The target is the NYN domain-containing protein of Helicobacter bilis.

Target sequence: MAVKRPRVAIVFDSENNAAQTRQRITTSMERVLRHGNVVLKAAFGFASKRLQQTYREYGITNYSRNGRIDTQKNIADMRICKYAKEHYREFDCLVIVSDDNDFTPLLTFLKEKGKRVVVYGTQKVGRMLLCESNEYYELRKVCQ

Starting nanobody sequence: EVQLVESGGGLVQAGGSLRLSCVASGIIVELVAIAWYRQPPGNERDWVATIFGDSTNYADSVKGRFTVSRDNAKNTLYLQMNSLEPEDTATYYCWDYDNEIWGQGTLVTVSS

Here is the predicted structure of the unmutated complex.
Amino acid sequence: MAVKRPRVAIVFDSENNAAQTRQRITTSMERVLRHGNVVLKAAFGFASKRLQQTYREYGITNYSRNGRIDTQKNIADMRICKYAKEHYREFDCLVIVSDDNDFTPLLTFLKEKGKRVVVYGTQKVGRMLLCESNEYYELRKVCQ
Amino acid sequence: EVQLVESGGGLVQAGGSLRLSCVASGIIVELVAIAWYRQPPGNERDWVATIFGDSTNYADSVKGRFTVSRDNAKNTLYLQMNSLEPEDTATYYCWDYDNEIWGQGTLVTVSS
């Protein structure tokens, strides 16, 4: 196929239930290919050793330094927003893996910049986040 | 039905090279993430390399020596192994992340 595909960024909120298992990361990475050419892959927040290994296998950059969550604030949310706002010129579509309504203003900002915004979440996805997204996908456990 | 079939294993001298093949059916290798893992005798399976879209990623122990590639027309994944060491002796497996399917494996023995 010679058609130029959209550039896709995917970001994982590692401290959110939607992004806390290898299966959910794997499902997200398989589905993200449907949106275009994945140019940015990043994860934020504390991640278990197993999750860190899955990130390595997919080439997902883990921005959680030493896993210190002892700073009381949920810094992962702030880092994701900063990352997306610094890099939006490099992508046409953002996929965020999280249930958290706190990302709703980020989706609004990106849509105002002409970007497509997609949420991969669970059944607990925040209603505001869901409603602001252009597309939503529910991550479920797949037992085979 | 998803199936992965590995081949190309054998006995090779240290410093030598070998190319493994993984022929897939039931999936399109260009559209999915597939990995090579290996299981040394008496040990657990270890991650070797993953291909995902245009991205390739390698375990530190093989980086610079092993190269994963894909032939989309043949729906086949390859692992080119250079500068082989006795520690590379293992059964090598393909792994389909999404369907969680292993191939049957192909044995590589590296003699010193």

Every structure and binding outcome described here is a computational prediction, not a measurement.

## Variant 1: p.Ala33Val

Binder Ala33, in CDR1 (numbering is sequential along each chain), rests against target Tyr58 and makes a backbone hydrogen bond to target Glu30. Swapping it for valine gives a large predicted loss. The nanobody can no longer be placed reliably on the target, perhaps because this spot has little room for a branched side chain. The starting design remains the reference.

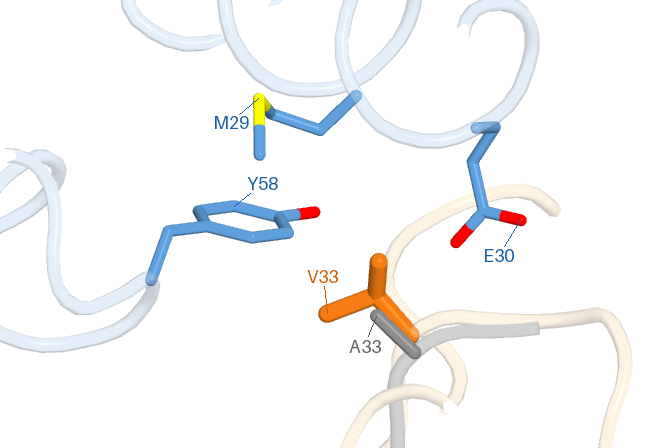
The p.Ala33Val swap overlaid on the earlier pose, with the old side chain gray, the new one orange, and target Met29, Glu30 and Tyr58 blue. Throughout, dashed lines are the polar contacts of just the one model drawn; the discussion ignores those that don't recur across predictions.

## Variant 2: p.Asp98Glu

In CDR3, binder Asp98 lies against target Glu30. Lengthening it by one methylene brings a predicted gain, and this variant becomes the reference. Glu98 still touches Glu30 and puts like charges close together, so the contacts do not explain the improvement.

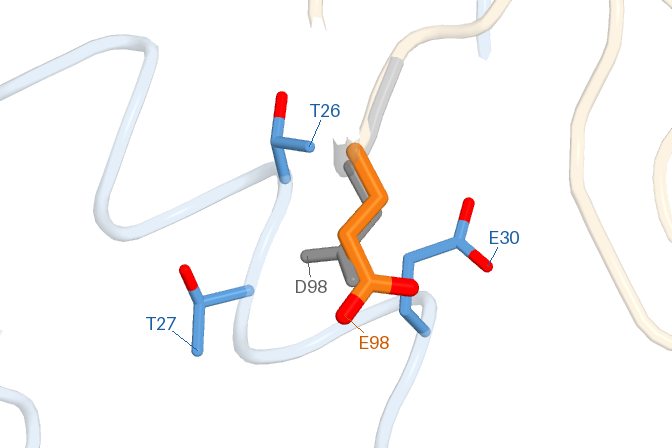
The p.Asp98Glu swap beside target Thr26, Thr27 and Glu30.

## Variant 3: p.Tyr97Asn/p.Glu98Arg

Two CDR3 neighbours change. Binder Tyr97 contacts target Arg22, Glu57 and Tyr58 and hydrogen-bonds to Glu57, while binder Glu98 sits beside target Glu30. The result is a large predicted loss, with no dependable binding geometry. Arginine should suit an acidic partner, which casts suspicion on removing the tyrosine ring, but this pair cannot separate the effects.

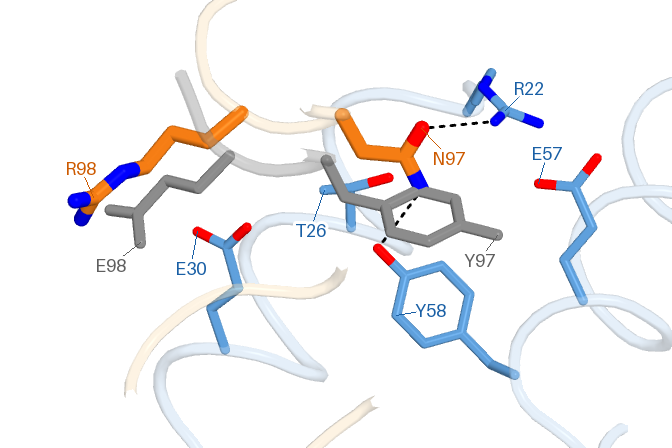
The p.Tyr97Asn/p.Glu98Arg swaps with target Arg22, Glu30, Glu57 and Tyr58.

## Variant 4: p.Tyr97Asn

Only binder Tyr97 changes, giving up the ring that meets target Arg22, Glu57 and Tyr58. Again the predicted loss is large and the placement uncertain. This swap is enough to cause a loss like that of variant 3, probably because asparagine covers much less surface than tyrosine.

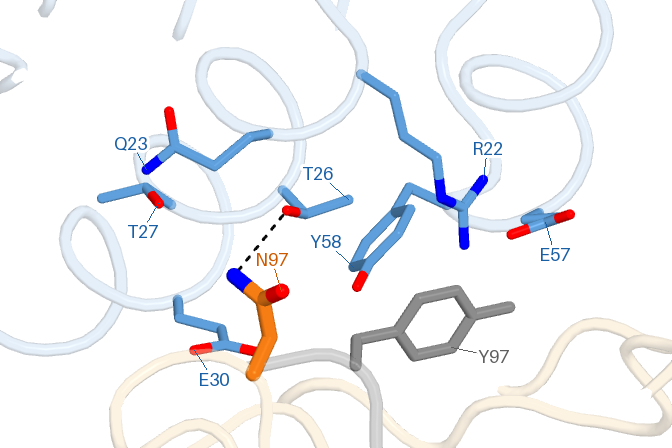
The p.Tyr97Asn swap among target Arg22, Thr26, Glu57 and Tyr58.

## Variant 5: p.Leu31Tyr/p.Tyr97Trp

Binder Leu31, in CDR1, only grazes target Glu30 and Leu33, whereas binder Tyr97 is seated against target Arg22, Glu57 and Tyr58. Enlarging both produces a large predicted loss. No trustworthy complex emerges. Tryptophan may be too bulky for position 97, though the new tyrosine could also be responsible.

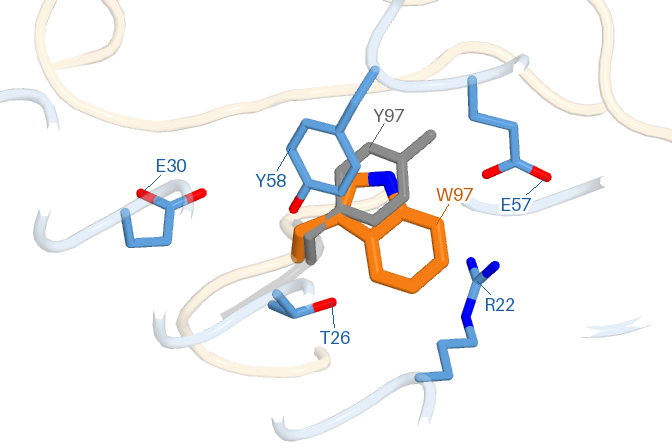
The p.Tyr97Trp swap overlaid on the earlier pose, near target Arg22, Glu57 and Tyr58.

## Variant 6: p.Ala33Tyr/p.Phe52Tyr

Binder Ala33 touches target Tyr58 and bonds through its backbone to target Glu30. Binder Phe52, in CDR2, covers a hydrophobic patch of target Met29, Leu33 and Tyr58. A large predicted loss follows, and the binding mode is unresolved. Since even valine is poorly tolerated at binder position 33, crowding there is the likelier cause.

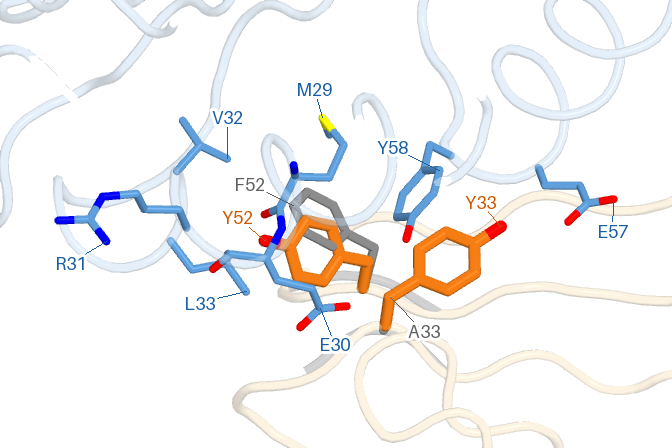
The p.Ala33Tyr/p.Phe52Tyr swaps overlaid on the earlier pose, with target Met29, Glu30, Leu33 and Tyr58.

## Variant 7: p.Gly53Gln/p.Glu98Arg

Binder Gly53, in CDR2, has no consistent target contact, and binder Glu98 faces the like charge of target Glu30. Together the swaps yield a predicted gain, and both enter the reference.

Arg98 forms a salt bridge with target Glu30, and the new glutamine leans on target Leu33. Binder Asn57 also settles against target Glu57, while hydrogen bonds from binder Ala33, Thr50 and Ser55 disappear. Complementary charge and wider coverage of the hydrophobic patch plausibly outweigh those bonds, although neither swap is tested alone.

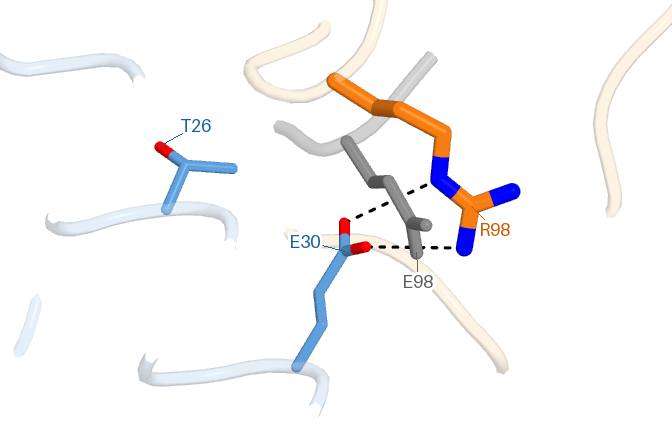
The p.Glu98Arg swap beside target Thr26 and Glu30.

## Variant 8: p.Ser55Asp/p.Tyr97Asn

Binder Ser55, in CDR2, now only brushes target Lys41 and Tyr58. Binder Tyr97 hydrogen-bonds to target Glu57 and lies against it and Tyr58. The prediction is essentially unchanged, so the reference stays. Asp55 makes a salt bridge with target Lys41, and Asn97 a hydrogen bond with target Arg22. The new charge pair may offset the missing ring.

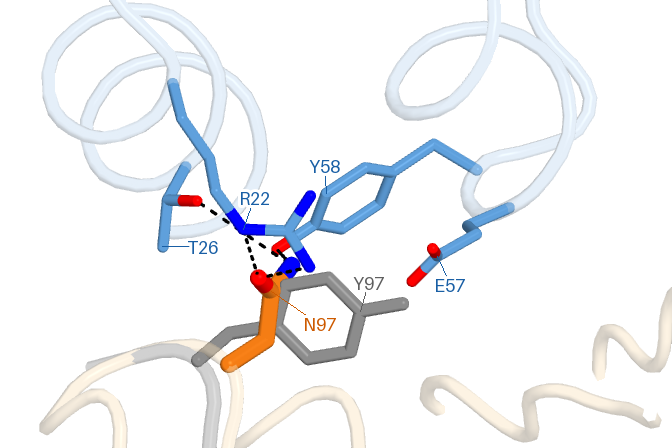
The p.Tyr97Asn swap with target Arg22, Thr26, Glu57 and Tyr58.

## Variant 9: p.Tyr97Asn

Binder Tyr97 again gives up its ring beside target Glu57 and Tyr58, this time with binder Ser55 left in place. The outcome is a large predicted loss. Asn97 hydrogen-bonds to target Glu57 and, through its backbone, to target Arg22, but these bonds apparently cannot replace the ring's packing. Variant 8 differs only by Asp55, which shows that the aspartate compensates in this background.

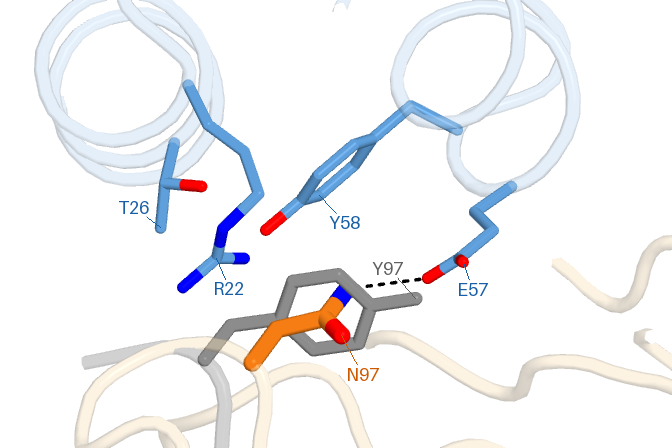
The p.Tyr97Asn swap near target Arg22, Thr26, Glu57 and Tyr58.

## Variant 10: p.Tyr97Leu/p.Arg98Lys

Binder Tyr97 supplies packing against target Glu57 and Tyr58 and a hydrogen bond to the former, while binder Arg98 pairs with target Glu30. Replacing them leads to a large predicted loss. Lys98 keeps the salt bridge and Leu97 keeps both packing partners, but leucine's side chain cannot hydrogen-bond. A purely nonpolar group probably suits the Glu57 carboxylate poorly, though lysine may share the blame.

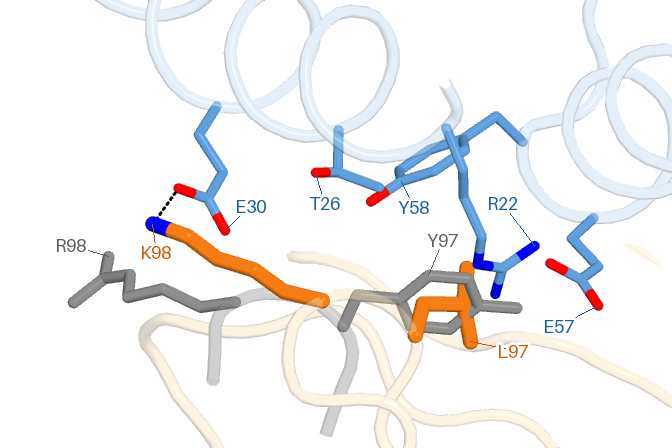
The p.Tyr97Leu/p.Arg98Lys swaps with target Arg22, Glu30, Glu57 and Tyr58.

## Variant 11: p.Phe52Tyr/p.Glu100Trp

Binder Phe52 contacts target Met29, Glu30, Leu33 and Tyr58, and binder Glu100, in CDR3, hydrogen-bonds to target Gln144. There is no clear predicted gain or loss, and neither swap is kept.

Tyr52 retains most of the packing and adds a hydrogen bond to the backbone of target Met29. Trp100 meets target Gln23, and binder Gln53 reaches target Val38. Tyrosine thus appears acceptable at position 52, which supports crowding at binder position 33 as the problem in variant 6.

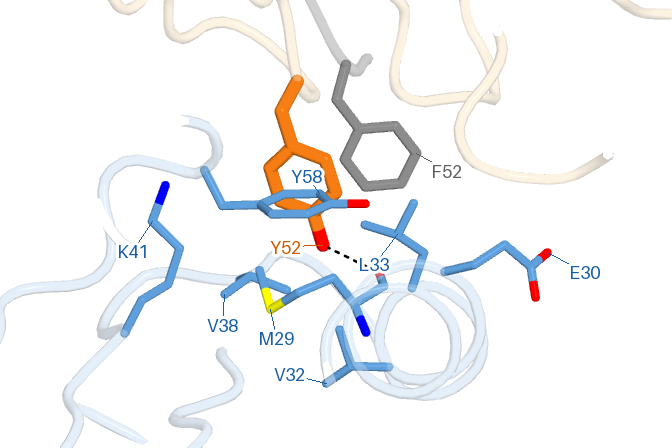
The p.Phe52Tyr swap among target Met29, Leu33, Val38 and Tyr58.

## Variant 12: p.Asn57Arg/p.Tyr97Trp

Both old residues hydrogen-bond to target Glu57. Binder Asn57, in CDR2, engages its backbone, and binder Tyr97 also touches target Tyr58. This variant suffers a large predicted loss and finds no reliable docking position. Both variants carrying Trp97 fare badly, suggesting that the indole is too large, but each includes another swap that could be at fault.

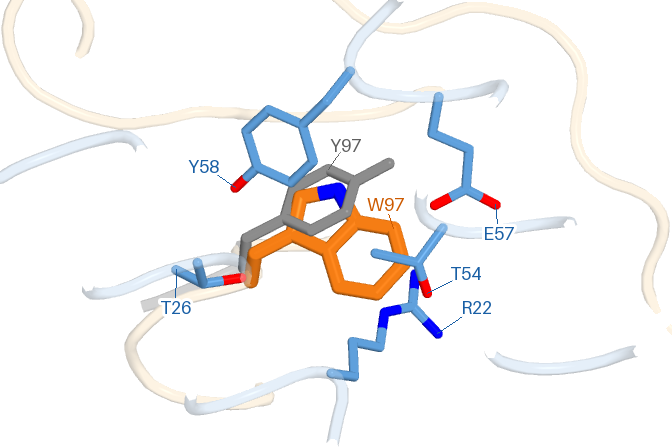
The p.Tyr97Trp swap overlaid on the earlier pose, beside target Arg22, Thr54, Glu57 and Tyr58.

## Variant 13: p.Val32Ile/p.Tyr97His

Binder Val32, in CDR1, makes only glancing contact with target Glu30. Binder Tyr97 rests on target Glu57 and Tyr58, hydrogen-bonding to the glutamate. The pair delivers a predicted gain and becomes the reference.

His97 preserves those interactions and adds side-chain and backbone hydrogen bonds to target Arg22. Nearby, binder Tyr37 and Thr50 gain contacts with target Glu57, and binder Glu100 comes to lie against target Arg22. A compact ring that can both donate and accept hydrogen bonds seems well suited between an arginine and a glutamate. Ile32 remains peripheral, so histidine is the likelier contributor, though its effect is not isolated.

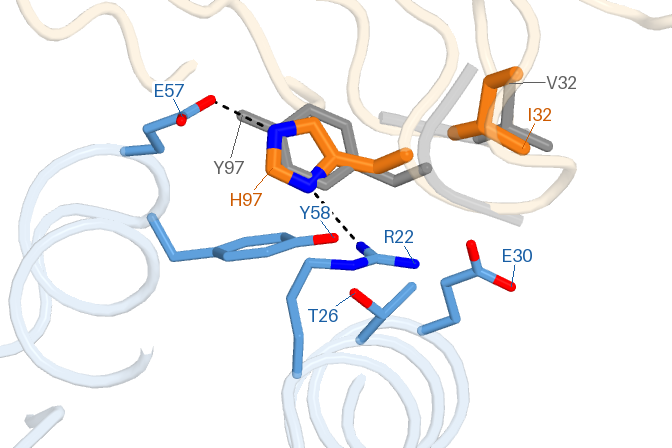
The p.Val32Ile/p.Tyr97His swaps with target Arg22, Glu30, Glu57 and Tyr58.

## Variant 14: p.Ile32His

Binder Ile32 is just within reach of target Glu30. With histidine there, the prediction holds level, and the reference keeps isoleucine. His32 makes no lasting contact with the target, consistent with a position that contributes little to the interface.

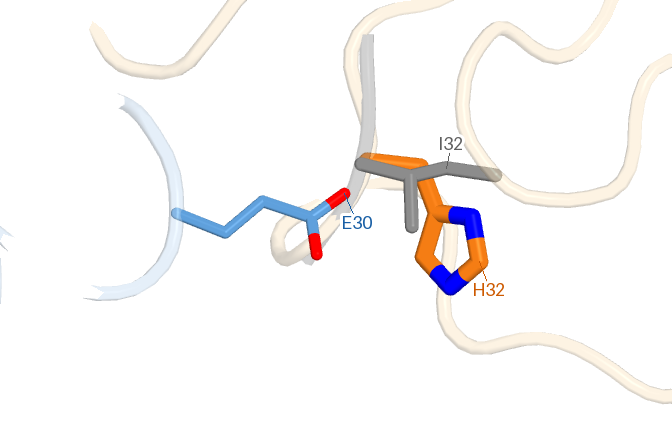
The p.Ile32His swap near target Glu30.

## Variant 15: p.Ala33Lys/p.Trp95His

Binder Ala33 sits against target Tyr58, and binder Trp95, in CDR3, against target Arg22. Changing both causes a large predicted loss, leaving the complex too uncertain to read. Lysine fits the pattern of larger residues faring poorly at binder position 33, and shrinking the ring beside Arg22 may add to the cost.

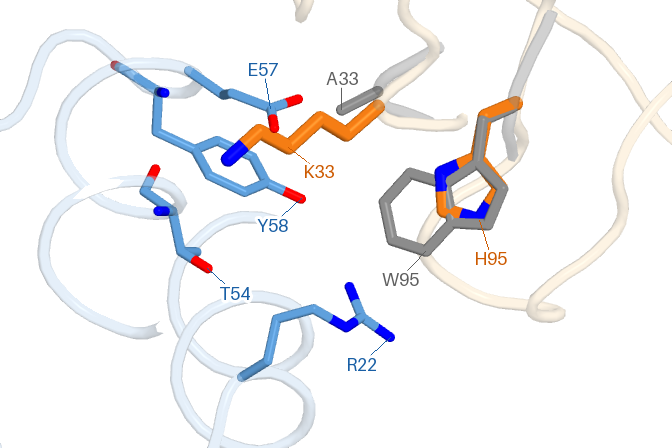
The p.Ala33Lys/p.Trp95His swaps overlaid on the earlier pose, with target Arg22, Glu57 and Tyr58.

## Variant 16: p.Phe52Asp/p.Glu100Pro

Binder Phe52 covers target Met29, Glu30, Leu33 and Tyr58. Binder Glu100 now forms a salt bridge with target Arg22 and a hydrogen bond with target Gln23. The predicted loss is large, with no convincing arrangement of the two chains. Aspartate would bring charge to a mostly hydrophobic patch, and proline would remove the salt bridge and constrain the backbone. Either could be enough.

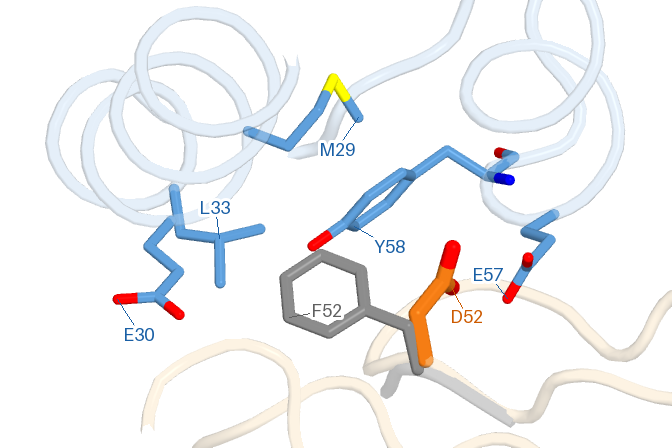
The p.Phe52Asp swap overlaid on the earlier pose, near target Met29, Glu30, Leu33 and Tyr58.

## Variant 17: p.Phe52Ile/p.Glu100Asp

The same binder residues change: Phe52 on the patch around target Met29 and Leu33, and Glu100 beside target Arg22 and Gln23. This also ends in a large predicted loss.

Ile52 touches the same target residues as phenylalanine, but Asp100 loses Arg22 and Gln23 and merely skims target Gln144. Binder Tyr37 and Thr50 lose contacts with target Glu57, and binder Trp47 parts from target Gln53. Aspartate may be too short to hold the salt bridge, and isoleucine may fit the patch less well than a flat ring.

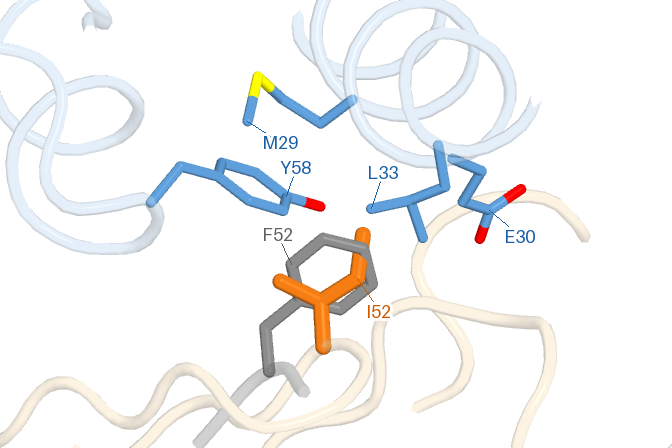
The p.Phe52Ile swap with target Met29, Glu30, Leu33 and Tyr58.

## Variant 18: p.Ala35Arg

Binder Ala35, in CDR1, lightly contacts target Glu57. Arginine here results in a large predicted loss, and no well-defined complex is obtained. Despite the complementary charge, there is probably no room for so long a side chain among the binder residues already surrounding that glutamate.

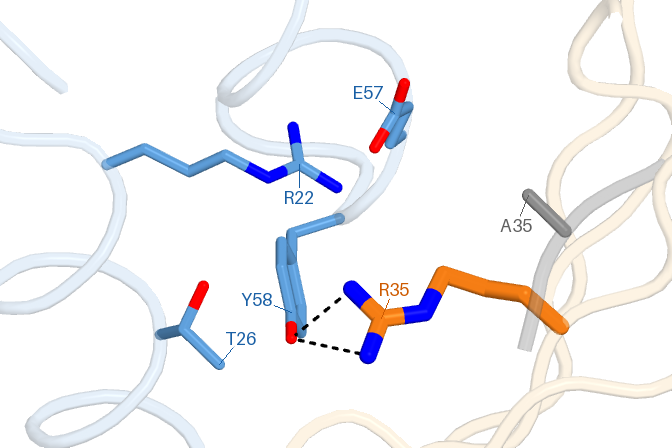
The p.Ala35Arg swap overlaid on the earlier pose, beside target Arg22, Thr26, Glu57 and Tyr58.

## Final design

Variant 13 is the best overall. It carries p.Val32Ile/p.Gly53Gln/p.Tyr97His/p.Asp98Arg relative to the start, with a large predicted gain and a confidently modelled interface.

Final sequence: EVQLVESGGGLVQAGGSLRLSCVASGIIVELIAIAWYRQPPGNERDWVATIFQDSTNYADSVKGRFTVSRDNAKNTLYLQMNSLEPEDTATYYCWDHRNEIWGQGTLVTVSS

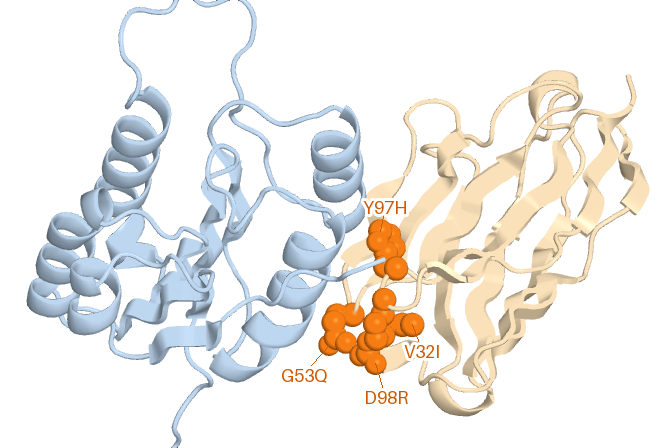
The whole final complex, with the target pale blue, the binder pale orange, and side chains that differ from the start as orange spheres.

## What this target wants

The predictions favor a binder that surrounds target Glu57 and Tyr58 on a largely helical surface. Binder Tyr37, Thr50, Asn57 and His97 hydrogen-bond to that glutamate, with framework Trp47 lying alongside. Position 97 does best with a polar ring, histidine or tyrosine. The hydrophobic patch of target Met29, Leu33 and Tyr58 favors an aromatic residue at binder position 52, with binder Gln53 at its edge.

Around this core, the models favor long, oppositely charged partners: binder Arg98 for target Glu30, and binder Glu100 for target Arg22, which binder Trp95 also covers. Binder Asp55 opposite target Lys41 helps in the Asn97 background but is untested in the final design. Binder position 32 appears tolerant.

The predictions argue against enlarging binder Ala33 or placing arginine at position 35. They also disfavor asparagine at 97 without compensation. On the weaker evidence of paired swaps, the other things to avoid are leucine or tryptophan at 97, a nonaromatic residue at 52, and aspartate or proline at 100.